The target was a VOC domain-containing protein, possibly a single domain of a longer chain. The binder, an antibody Fv, was modelled on a site formed mainly by two helices and their neighbouring loops, with a small contribution from strands.

Target sequence: MVVHTILYVADQKKSRDFYGALLGLDPVLDVPGMTEFKLSESHTLGLMPEAGIKRLLGDKIADPTKTNGIARAELYLHVENPDTMFAEALQLGARELSPVLERNWGDRAGYVLDFDGHVLAFSS

Starting Fv: VH: QVQLVQSGAEVKKPGASVKVSCKASGYLFGYRRYNWMRQAPGQGLEWMGWILRAMGAITYADKFQGRVTFTLDTSISTAYMELSRLRSDDTAVYYCARKDNSINSPYKVYWGQGTLVTVSS VL: DVVMTQSPLSLPVTLGQPASISCRSSQSLELSSGINLLHWYLQKPGQSPQLLIYLASNRASGVPDRFSGSGSGTDFTLKISRVEAEDVGVYYCMQTLHDPYTFGQGTKLEIK

The predicted pose of the binder on its target:
């Protein structure tokens, strides 16, 4: 199975630059309406303008620009060094939600919020 | 393996400019931060600033603001530092360094071999 | 600018003995999450600096486990449990939280 996770973003270029620098990856696709990063052989992260998905789905979807950034999903990333990823995210402008701590489910994890209200967790 | 190969030593007169190159080899230039440092003879390390291809982000240390320019040429995977209006106290070894911090790689910092710039009248 | 003060500046050590280097910053180096943006480098004679410790306490890849870092806020320590001949050089602490990034003065480790 191949999975694409598509985040709806207000500013495709700003989000591309953020995720490219954070992940240390060049996009495998970067055209108006979609930027893609290959996270693994079977998982691609996509960035789509909010207006693009609203145009595609029309009146049956609430306008993503009007969500006030209430999070409903997160990217929980198992990484070798969560401290360095967490620090880099903050220096690139993400907002801290919770520091990197031992969590009661056994992981060591920290949480940040991207520019559009997407939650990122960095865990080991 | 990432290697940063810098241009060769230069001798300059006061008032001239120097442009030091830093070529990344081994893999893609990517979204990486390129730092520039210098070390005067017998002295410690001094940070000059950094450039990040993404976000158009450039930071110059205040001491060098107005005299230093960082650029990148992605077609040849090369970072440049240009320092103008050289003075004798700009004599130093100049280093580039790249921080790799990615989901697919351990945290690493790669350093170039250094470029000696001598400013003498 | 954030001033980074190392102690001692000269550190003669007998082979096999421990060594300790202090680094004090004029401002806190703690990022808002309890992560300290303080790093240690070794510059061996005639070489470029090499990373030893990042984020105060993490050993860089390939660095022997006789090296360890500790501290938080404004006070940091690099320890070598048993000094070997290859450890000779100048040790620098570096902060990357505050603009401009700054280094300590260096600590020259020598075998006596």
């Amino acid at each position: 199975m191949v999975v694409h996770t598509i985040l709806y973003v207000a500013d495709q270029k700003k989000s591309r630059d953020f995720y490219g620098a954070l992940l240390g990856l060049d996009p495998v696709l970067d055209v108006p309406g979609m930027t893609e990063f290959k996270l693994s052989e079977s998982h691609t992260l996509g960035l789509m303008p909010e207006a693009g998905i609203k145009r595609l789905l029309g009146d049956k979807i609430a306008d993503p620009t009007k969500t006030n950034g209430i999070a409903r999903a997160e990217l929980y990333l198992h990484v070798e060094n969560p401290d360095t990823m967490f620090a880099e995210a903050l220096q690139l402008g993400a907002r801290e939600l919770s520091p990197v701590l031992e969590r009661n489910w056994g992981d060591r994890a920290g949480y940040v919020l991207d520019f559009d209200g997407h939650v990122l967790a960095f865990s080991s | 393996q990432v290697q940063l190969v810098q241009s060769g030593a230069e001798v300059k007169k006061p008032g001239a400019s120097v442009k030091v190159s830093c070529k990344a080899s081994g893999y893609l230039f990517g979204y990486r931060r390129y730092n520039w440092m210098r070390q005067a003879p017998g002295q410690g390390l001094e940070w000059m600033g950094w450039i990040l291809r993404a976000m158009g982000a450039i930071t110059y240390a205040d001491k060098f603001q107005g005299r230093v320019t960082f650029t990148l040429d992605t077609s040849i995977s090369t970072a440049y530092m240009e320092l103008s209006r050289l003075r004798s106290d700009d004599t130093a070894v100049y280093y580039c360094a790249r921080k790799d911090n990615s989901i697919n790689s351990p945290y690493k910092v790669y350093w170039g071999q250094g470029t000696l710039v001598t400013v003498s009248s | 600018d954030v001033v980074m003060t190392q102690s001692p500046l000269s550190l003669p050590v007998t082979l096999g003995q421990p060594a300790s280097i202090s680094c004090r910053s004029s401002q806190s180096l703690e990022l808002s999450s309890g992560i300290n943006l303080l790093h240690w480098y070794l510059q061996k004679p005639g070489q470029s600096p090499q990373l030893l410790i990042y984020l105060a306490s993490n050993r860089a890849s390939g660095v022997p486990d006789r090296f360890s870092g500790s501290g938080s806020g404004t006070d940091f320590t690099l320890k070598i449990s048993r000094v070997e001949a290859e450890d000779v050089g100048v040790y620098y602490c570096m902060q990357t939280l505050h603009d401009p990034y700054t280094f300590g003065q260096g600590t020259k480790l020598e075998i006596k």

All structures and binding effects described here were predicted by computation, and none was measured. Residues are numbered sequentially along each chain, without an antibody numbering scheme. Binder residues are marked VH or VL, and those with neither mark belong to the target. Each mutant was built on and compared with the baseline, meaning the best design up to that point.

Mutant 1, VH N101→V, was predicted to bind far worse than the starting Fv. The asparagine, in CDR-H3, had rested against target T84 and hydrogen-bonded to it, including to its backbone. A valine side chain cannot make such bonds, but the mutant could not be placed reliably on the target, so the cause of the drop remained uncertain. The starting Fv stayed as the baseline.

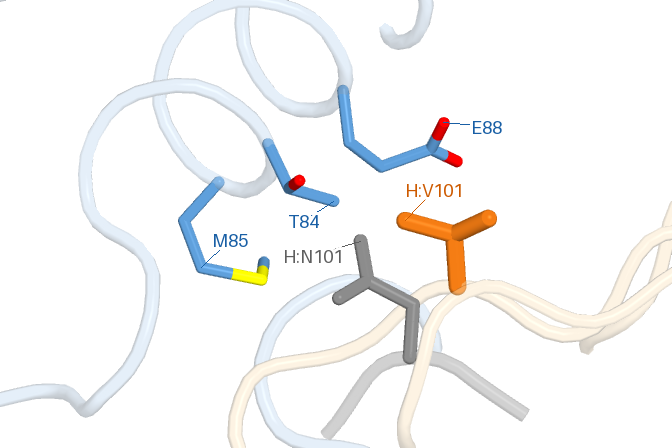
VH N101→V beside target T84, M85 and E88, with the old side chain in gray, the new one in orange and the target residues in blue. These views use one predicted model apiece and draw its polar contacts as dashes; only those that persist from model to model count as bonds in the text.

Mutant 2, VH N101→V + VH S102→G, outperformed the starting Fv in silico and became the baseline. The valine lay against target T84 and E88 in place of the asparagine's hydrogen bonds. The serine had sat against G24, whereas the glycine only grazed L22, L23, G24 and M85. Since the glycine was the sole difference from mutant 1, it accounted for the recovery, perhaps by giving CDR-H3 the room or flexibility to seat the valine. Whether the valine itself added anything was not established.

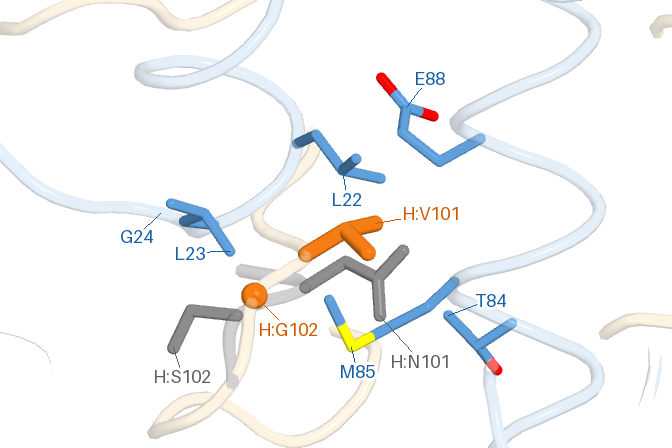
VH N101→V + VH S102→G with target L22, L23, G24, T84, M85 and E88.

Mutant 3 combined VH Y31→L + VH R33→K in CDR-H1, a pair predicted to be very harmful. In the baseline, the tyrosine hydrogen-bonded to target R16 and lay across R16, D17, G20 and P27, while the arginine formed a salt bridge with E88. No dependable binding mode emerged for the mutant. Leucine lacks the broad ring, and lysine keeps the charge but offers fewer hydrogen-bonding arrangements, so either edit or both could have been responsible.

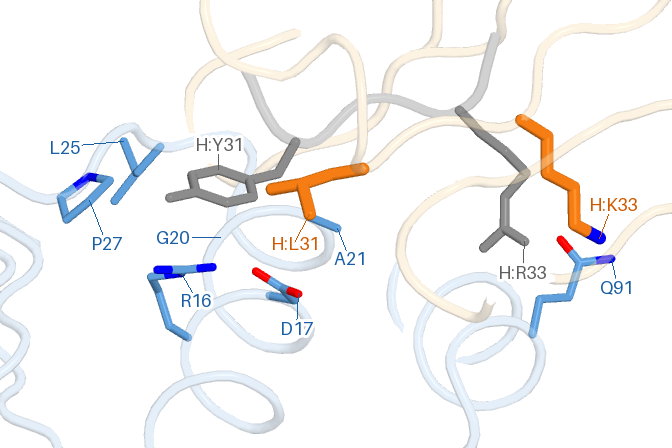
VH Y31→L + VH R33→K with target R16, D17, G20, A21, L25, P27 and Q91.

In mutant 4, VH Y31→F was predicted to be harmless, though it brought no gain and was not kept. Removing the hydroxyl cost the hydrogen bond to target R16, but the ring still covered R16, D17, G20 and P27 and also reached A21. This suggested that the aromatic surface mattered more here than the hydroxyl.

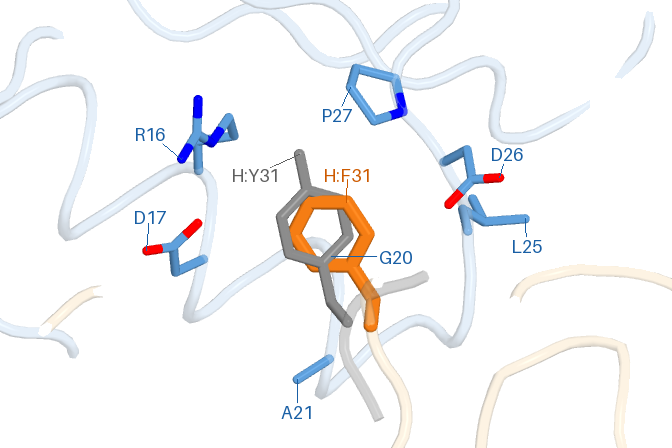
VH Y31→F with target R16, D17, G20, A21, L25, D26 and P27.

Mutant 5, VL N58→Y, was predicted to bind better and was carried forward. The CDR-L2 asparagine had made no consistent contact, whereas the longer tyrosine lay against target N81 and D83 and hydrogen-bonded to D83. Nearby, VL Y54 and VL L55 settled onto T84. The added reach apparently outweighed the loss of a hydrogen bond from VL Y54 to N81, and of packing by VH I103 on M85 and VL L37 on Q91.

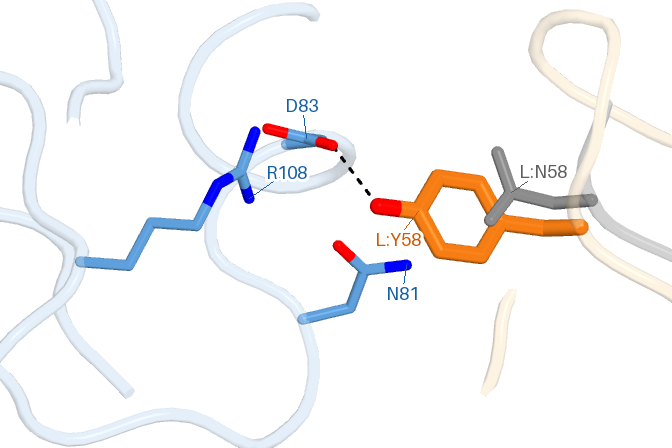
VL N58→Y with target N81, D83 and R108.

Mutant 6, VL S33→R + VL Y58→I, performed about as well as the baseline in silico and did not replace it. The CDR-L1 arginine kept the serine's contact with target P99 and extended to L101. The isoleucine only brushed N81 and D83, without the tyrosine's hydrogen bond. VL Y54 regained its bond to N81 and VH I103 its contact with M85, while VL Y54 and VL L55 came off T84. Gains may have offset losses, but neither edit was tested alone.

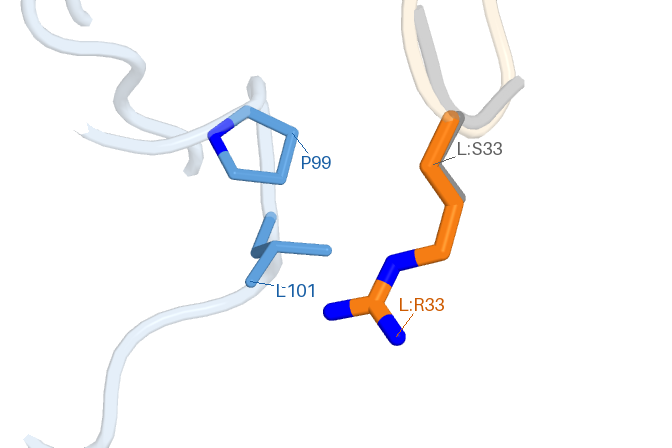
VL S33→R with target P99 and L101.

The edit in mutant 7, VL Y54→G, was expected to hurt badly. This framework tyrosine had leaned on target T84, and without it the complex could not be modelled with confidence. One lost contact seemed too little to explain so large an effect. The ring may also have supported the neighbouring binding loops, which glycine could not do.

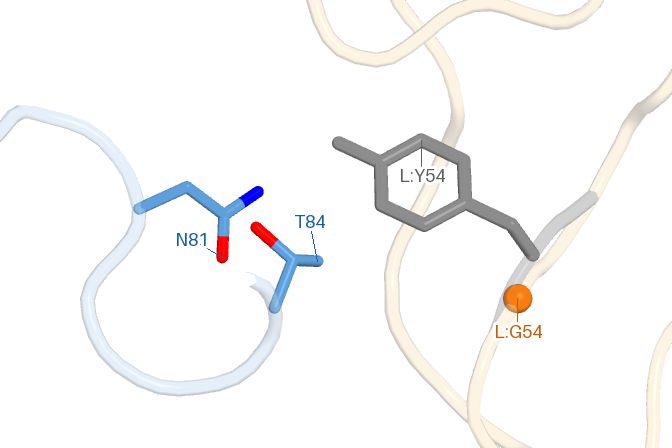
VL Y54→G with target N81 and T84.

Mutant 8, VL L37→I, underperformed in silico. The CDR-L1 leucine had made only glancing contact with target A87 and Q91, and the isoleucine retained just the touch on A87. VL Y54 also lost its packing against T84. Isoleucine branches closer to the backbone and may have disturbed its neighbours, although these small contact changes did not clearly explain the result.

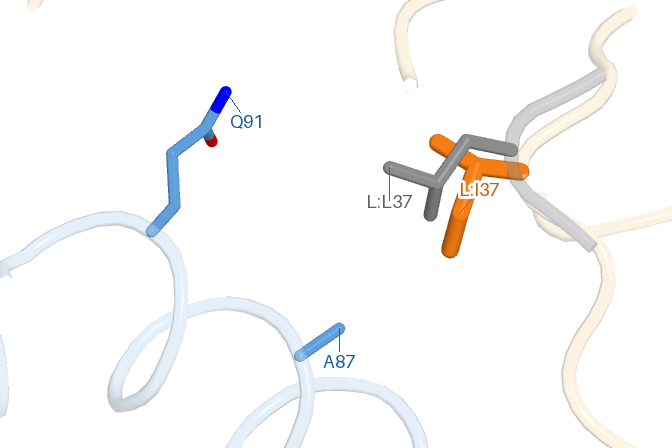
VL L37→I with target A87 and Q91.

In mutant 9, VH G56→D was expected to help, and it joined the baseline. The CDR-H2 glycine had no stable contact, while the aspartate formed a salt bridge with target K13. Elsewhere, VH L28 gained a backbone hydrogen bond to D26. Pairing a negative charge with the lysine on the target's helix was the most direct explanation for the gain.

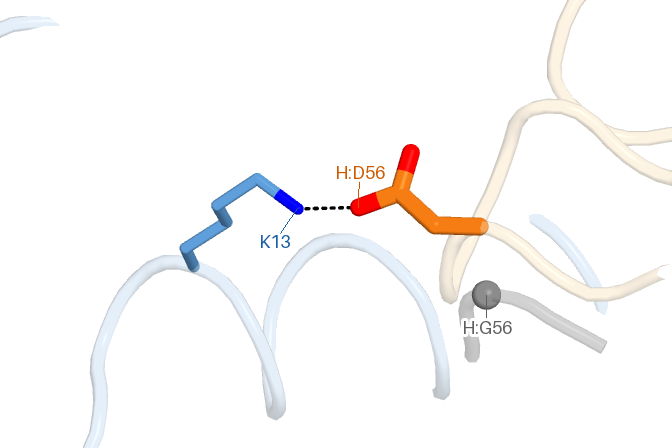
VH G56→D with target K13.

Predicted binding was essentially unchanged in mutant 10, VH Y27→H + VH I103→V, and neither edit was kept. The CDR-H1 tyrosine had skimmed target G24 and D26, and the histidine skimmed only D26. In CDR-H3, valine preserved both the isoleucine's packing against L23 and its backbone-to-backbone hydrogen bond with that residue, so a smaller branched side chain appeared sufficient. VH L28 lost its bond to D26 with no evident net cost.

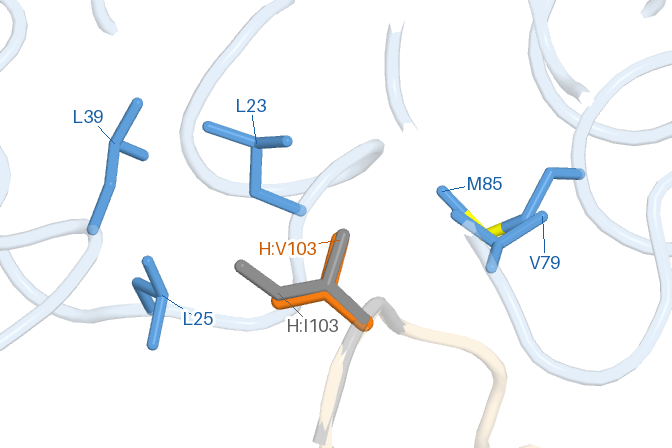
VH I103→V with target L23, L25, L39, V79 and M85.

Mutant 11, VH L28→V + VL S32→F, was predicted to bind much worse. The CDR-H1 leucine had lain along target G24, L25 and D26 with a backbone hydrogen bond to D26, whereas the valine scarcely reached D26. In CDR-L1, the serine's hydrogen bond to E96 gave way to a phenyl ring pressed against that residue. Among other shifts, VH R32 lost its bond to the A21 backbone and VL Y54 traded packing on T84 for a bond to N81. Covering a carboxylate with a nonpolar ring was a plausible penalty, but the two edits were not separated.

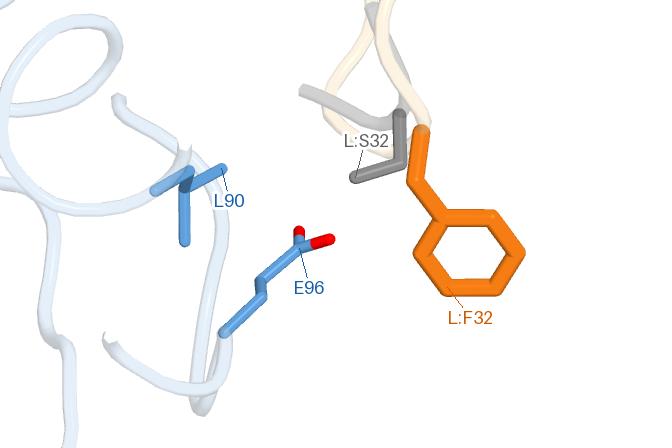
VL S32→F with target L90 and E96.

Mutant 12, VH D56→G + VL Y58→A, underperformed the baseline by a wide margin in silico. Neither small residue held a contact, so the salt bridge to target K13 disappeared along with the tyrosine's packing on N81 and D83 and its bond to D83. VH L28 also lost most of its hold on G24 to D26. Renewed contacts from VH I103 to M85 and VL L37 to Q91 evidently did not compensate. The result agreed with the separate gains at these positions in mutants 5 and 9.

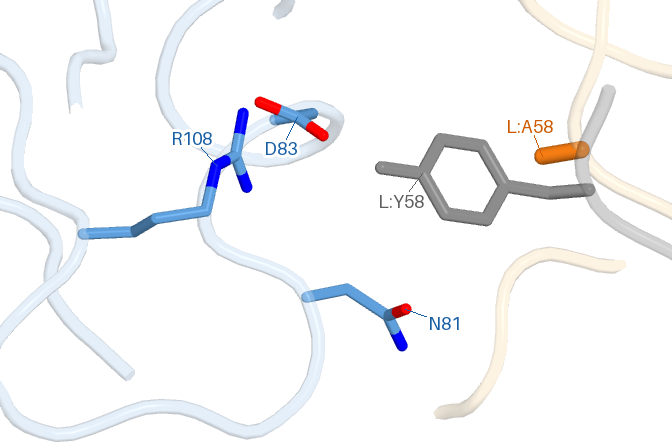
VL Y58→A with target N81, D83 and R108.

Mutant 13 carried VL S33→P, which was predicted to be neutral and was not adopted. Proline sat against target P99 just as serine had. This part of CDR-L1 apparently had no need for the hydroxyl and could accept a more constrained backbone.

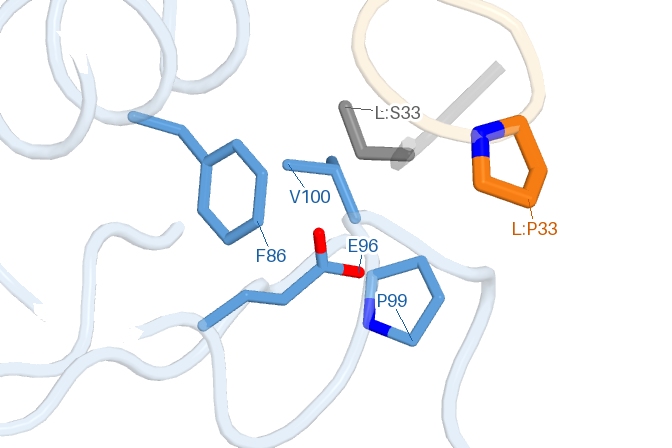
VL S33→P with target F86, E96, P99 and V100.

Together, VL L31→M + VL S32→H in mutant 14 were predicted to be harmful. Methionine kept the leucine's contacts with target A87 and L90, and histidine kept a hydrogen bond to E96 while also pressing against it. The only loss was the packing of VL Y54 on T84, so the contacts explained little. A more flexible methionine or a bulkier histidine might have fitted CDR-L1 less well to this surface.

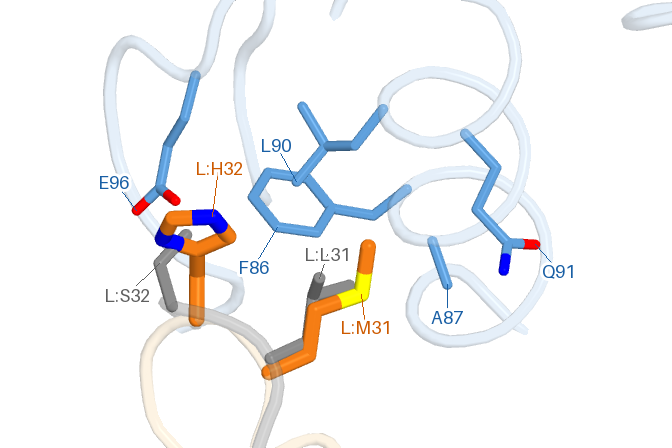
VL L31→M + VL S32→H with target F86, A87, L90, Q91 and E96.

With VH G102→W, mutant 15 was predicted to bind far worse. Where glycine had lightly touched target L22, L23, G24 and M85, tryptophan packed against L23 and G24, and VH I103 gained a backbone bond to L22 and contact with M85. However, VH L28 lost its bond to D26, VH Y31 came off D26, and VH M55 came off F115. The bulky ring may have shifted the other VH loops, which would fit the advantage of glycine over serine in mutant 2.

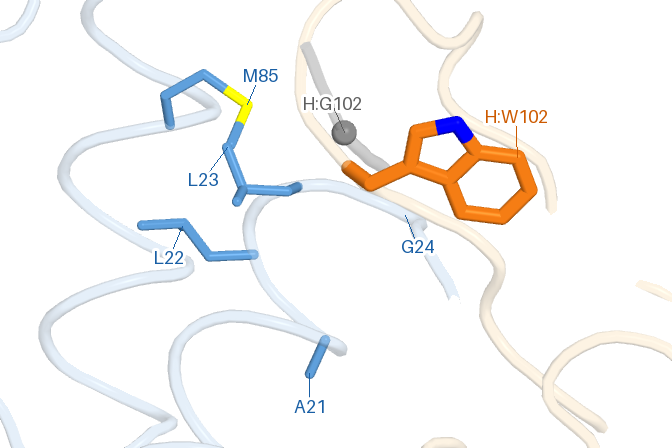
VH G102→W with target A21, L22, L23, G24 and M85.

Mutant 16, VH L28→G + VL S33→P, was predicted to bind about as well as the baseline, which was retained. Glycine gave up the leucine's packing and hydrogen bond along target G24 to D26, leaving a faint touch on D26, while proline again rested on P99. The rest of CDR-H1 adjusted: VH R32 moved its hydrogen bond from the backbone of A21 to that of G24 and packed there, and VH Y31 exchanged contacts with A21 and D26 for a bond to R16. That rearrangement may have made up for the missing leucine.

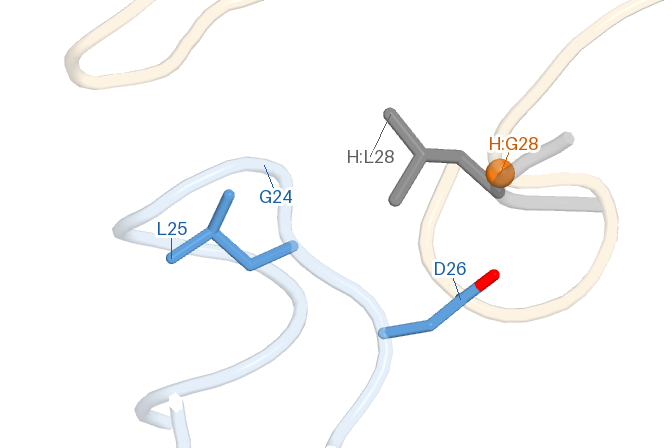
VH L28→G with target G24, L25 and D26.

The best design overall was mutant 9, which carried VH G56→D + VH N101→V + VH S102→G + VL N58→Y. It was predicted to bind far better than the starting Fv, and its interface was modelled with confidence.

Final Fv: VH: QVQLVQSGAEVKKPGASVKVSCKASGYLFGYRRYNWMRQAPGQGLEWMGWILRAMDAITYADKFQGRVTFTLDTSISTAYMELSRLRSDDTAVYYCARKDVGINSPYKVYWGQGTLVTVSS VL: DVVMTQSPLSLPVTLGQPASISCRSSQSLELSSGINLLHWYLQKPGQSPQLLIYLASYRASGVPDRFSGSGSGTDFTLKISRVEAEDVGVYYCMQTLHDPYTFGQGTKLEIK

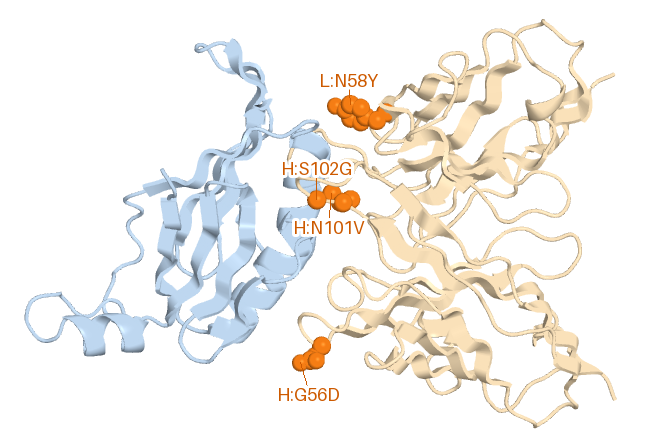
The whole final complex, with the target in pale blue, the binder in pale orange and the side chains that differ from the start as orange spheres.

Taken together, the predictions favored a binder that gripped both helices and their adjoining loops. On the target's K13 to P27 side, that meant an acidic residue at VH 56 facing K13 and an aromatic ring at VH 31, alongside VH M55 on D17 and VH R32 bonded to the A21 backbone. In CDR-H3 they favored glycine at VH 102 beside valine at VH 101, with isoleucine or valine at VH 103 against L23. Around the other helix, VH R33 and VH K99 paired with E88, VL Y54 and VH Y107 covered T84, and tyrosine at VL 58 reached N81 and D83. CDR-L1 did best with leucines at VL 31 and VL 37 and a small hydrogen-bonding residue at VL 32 facing E96. VL 33 tolerated change, as did VH 27 and VH 28 in certain pairings.

The predictions argued against bulk at VH 102, valine at VH 101 next to serine at VH 102, removing the ring at VL 54, and isoleucine at VL 37. On the less specific evidence of paired edits, they also disfavored large side chains at VL 32, replacing VH Y31 and VH R33 together, and trimming both VH 56 and VL 58.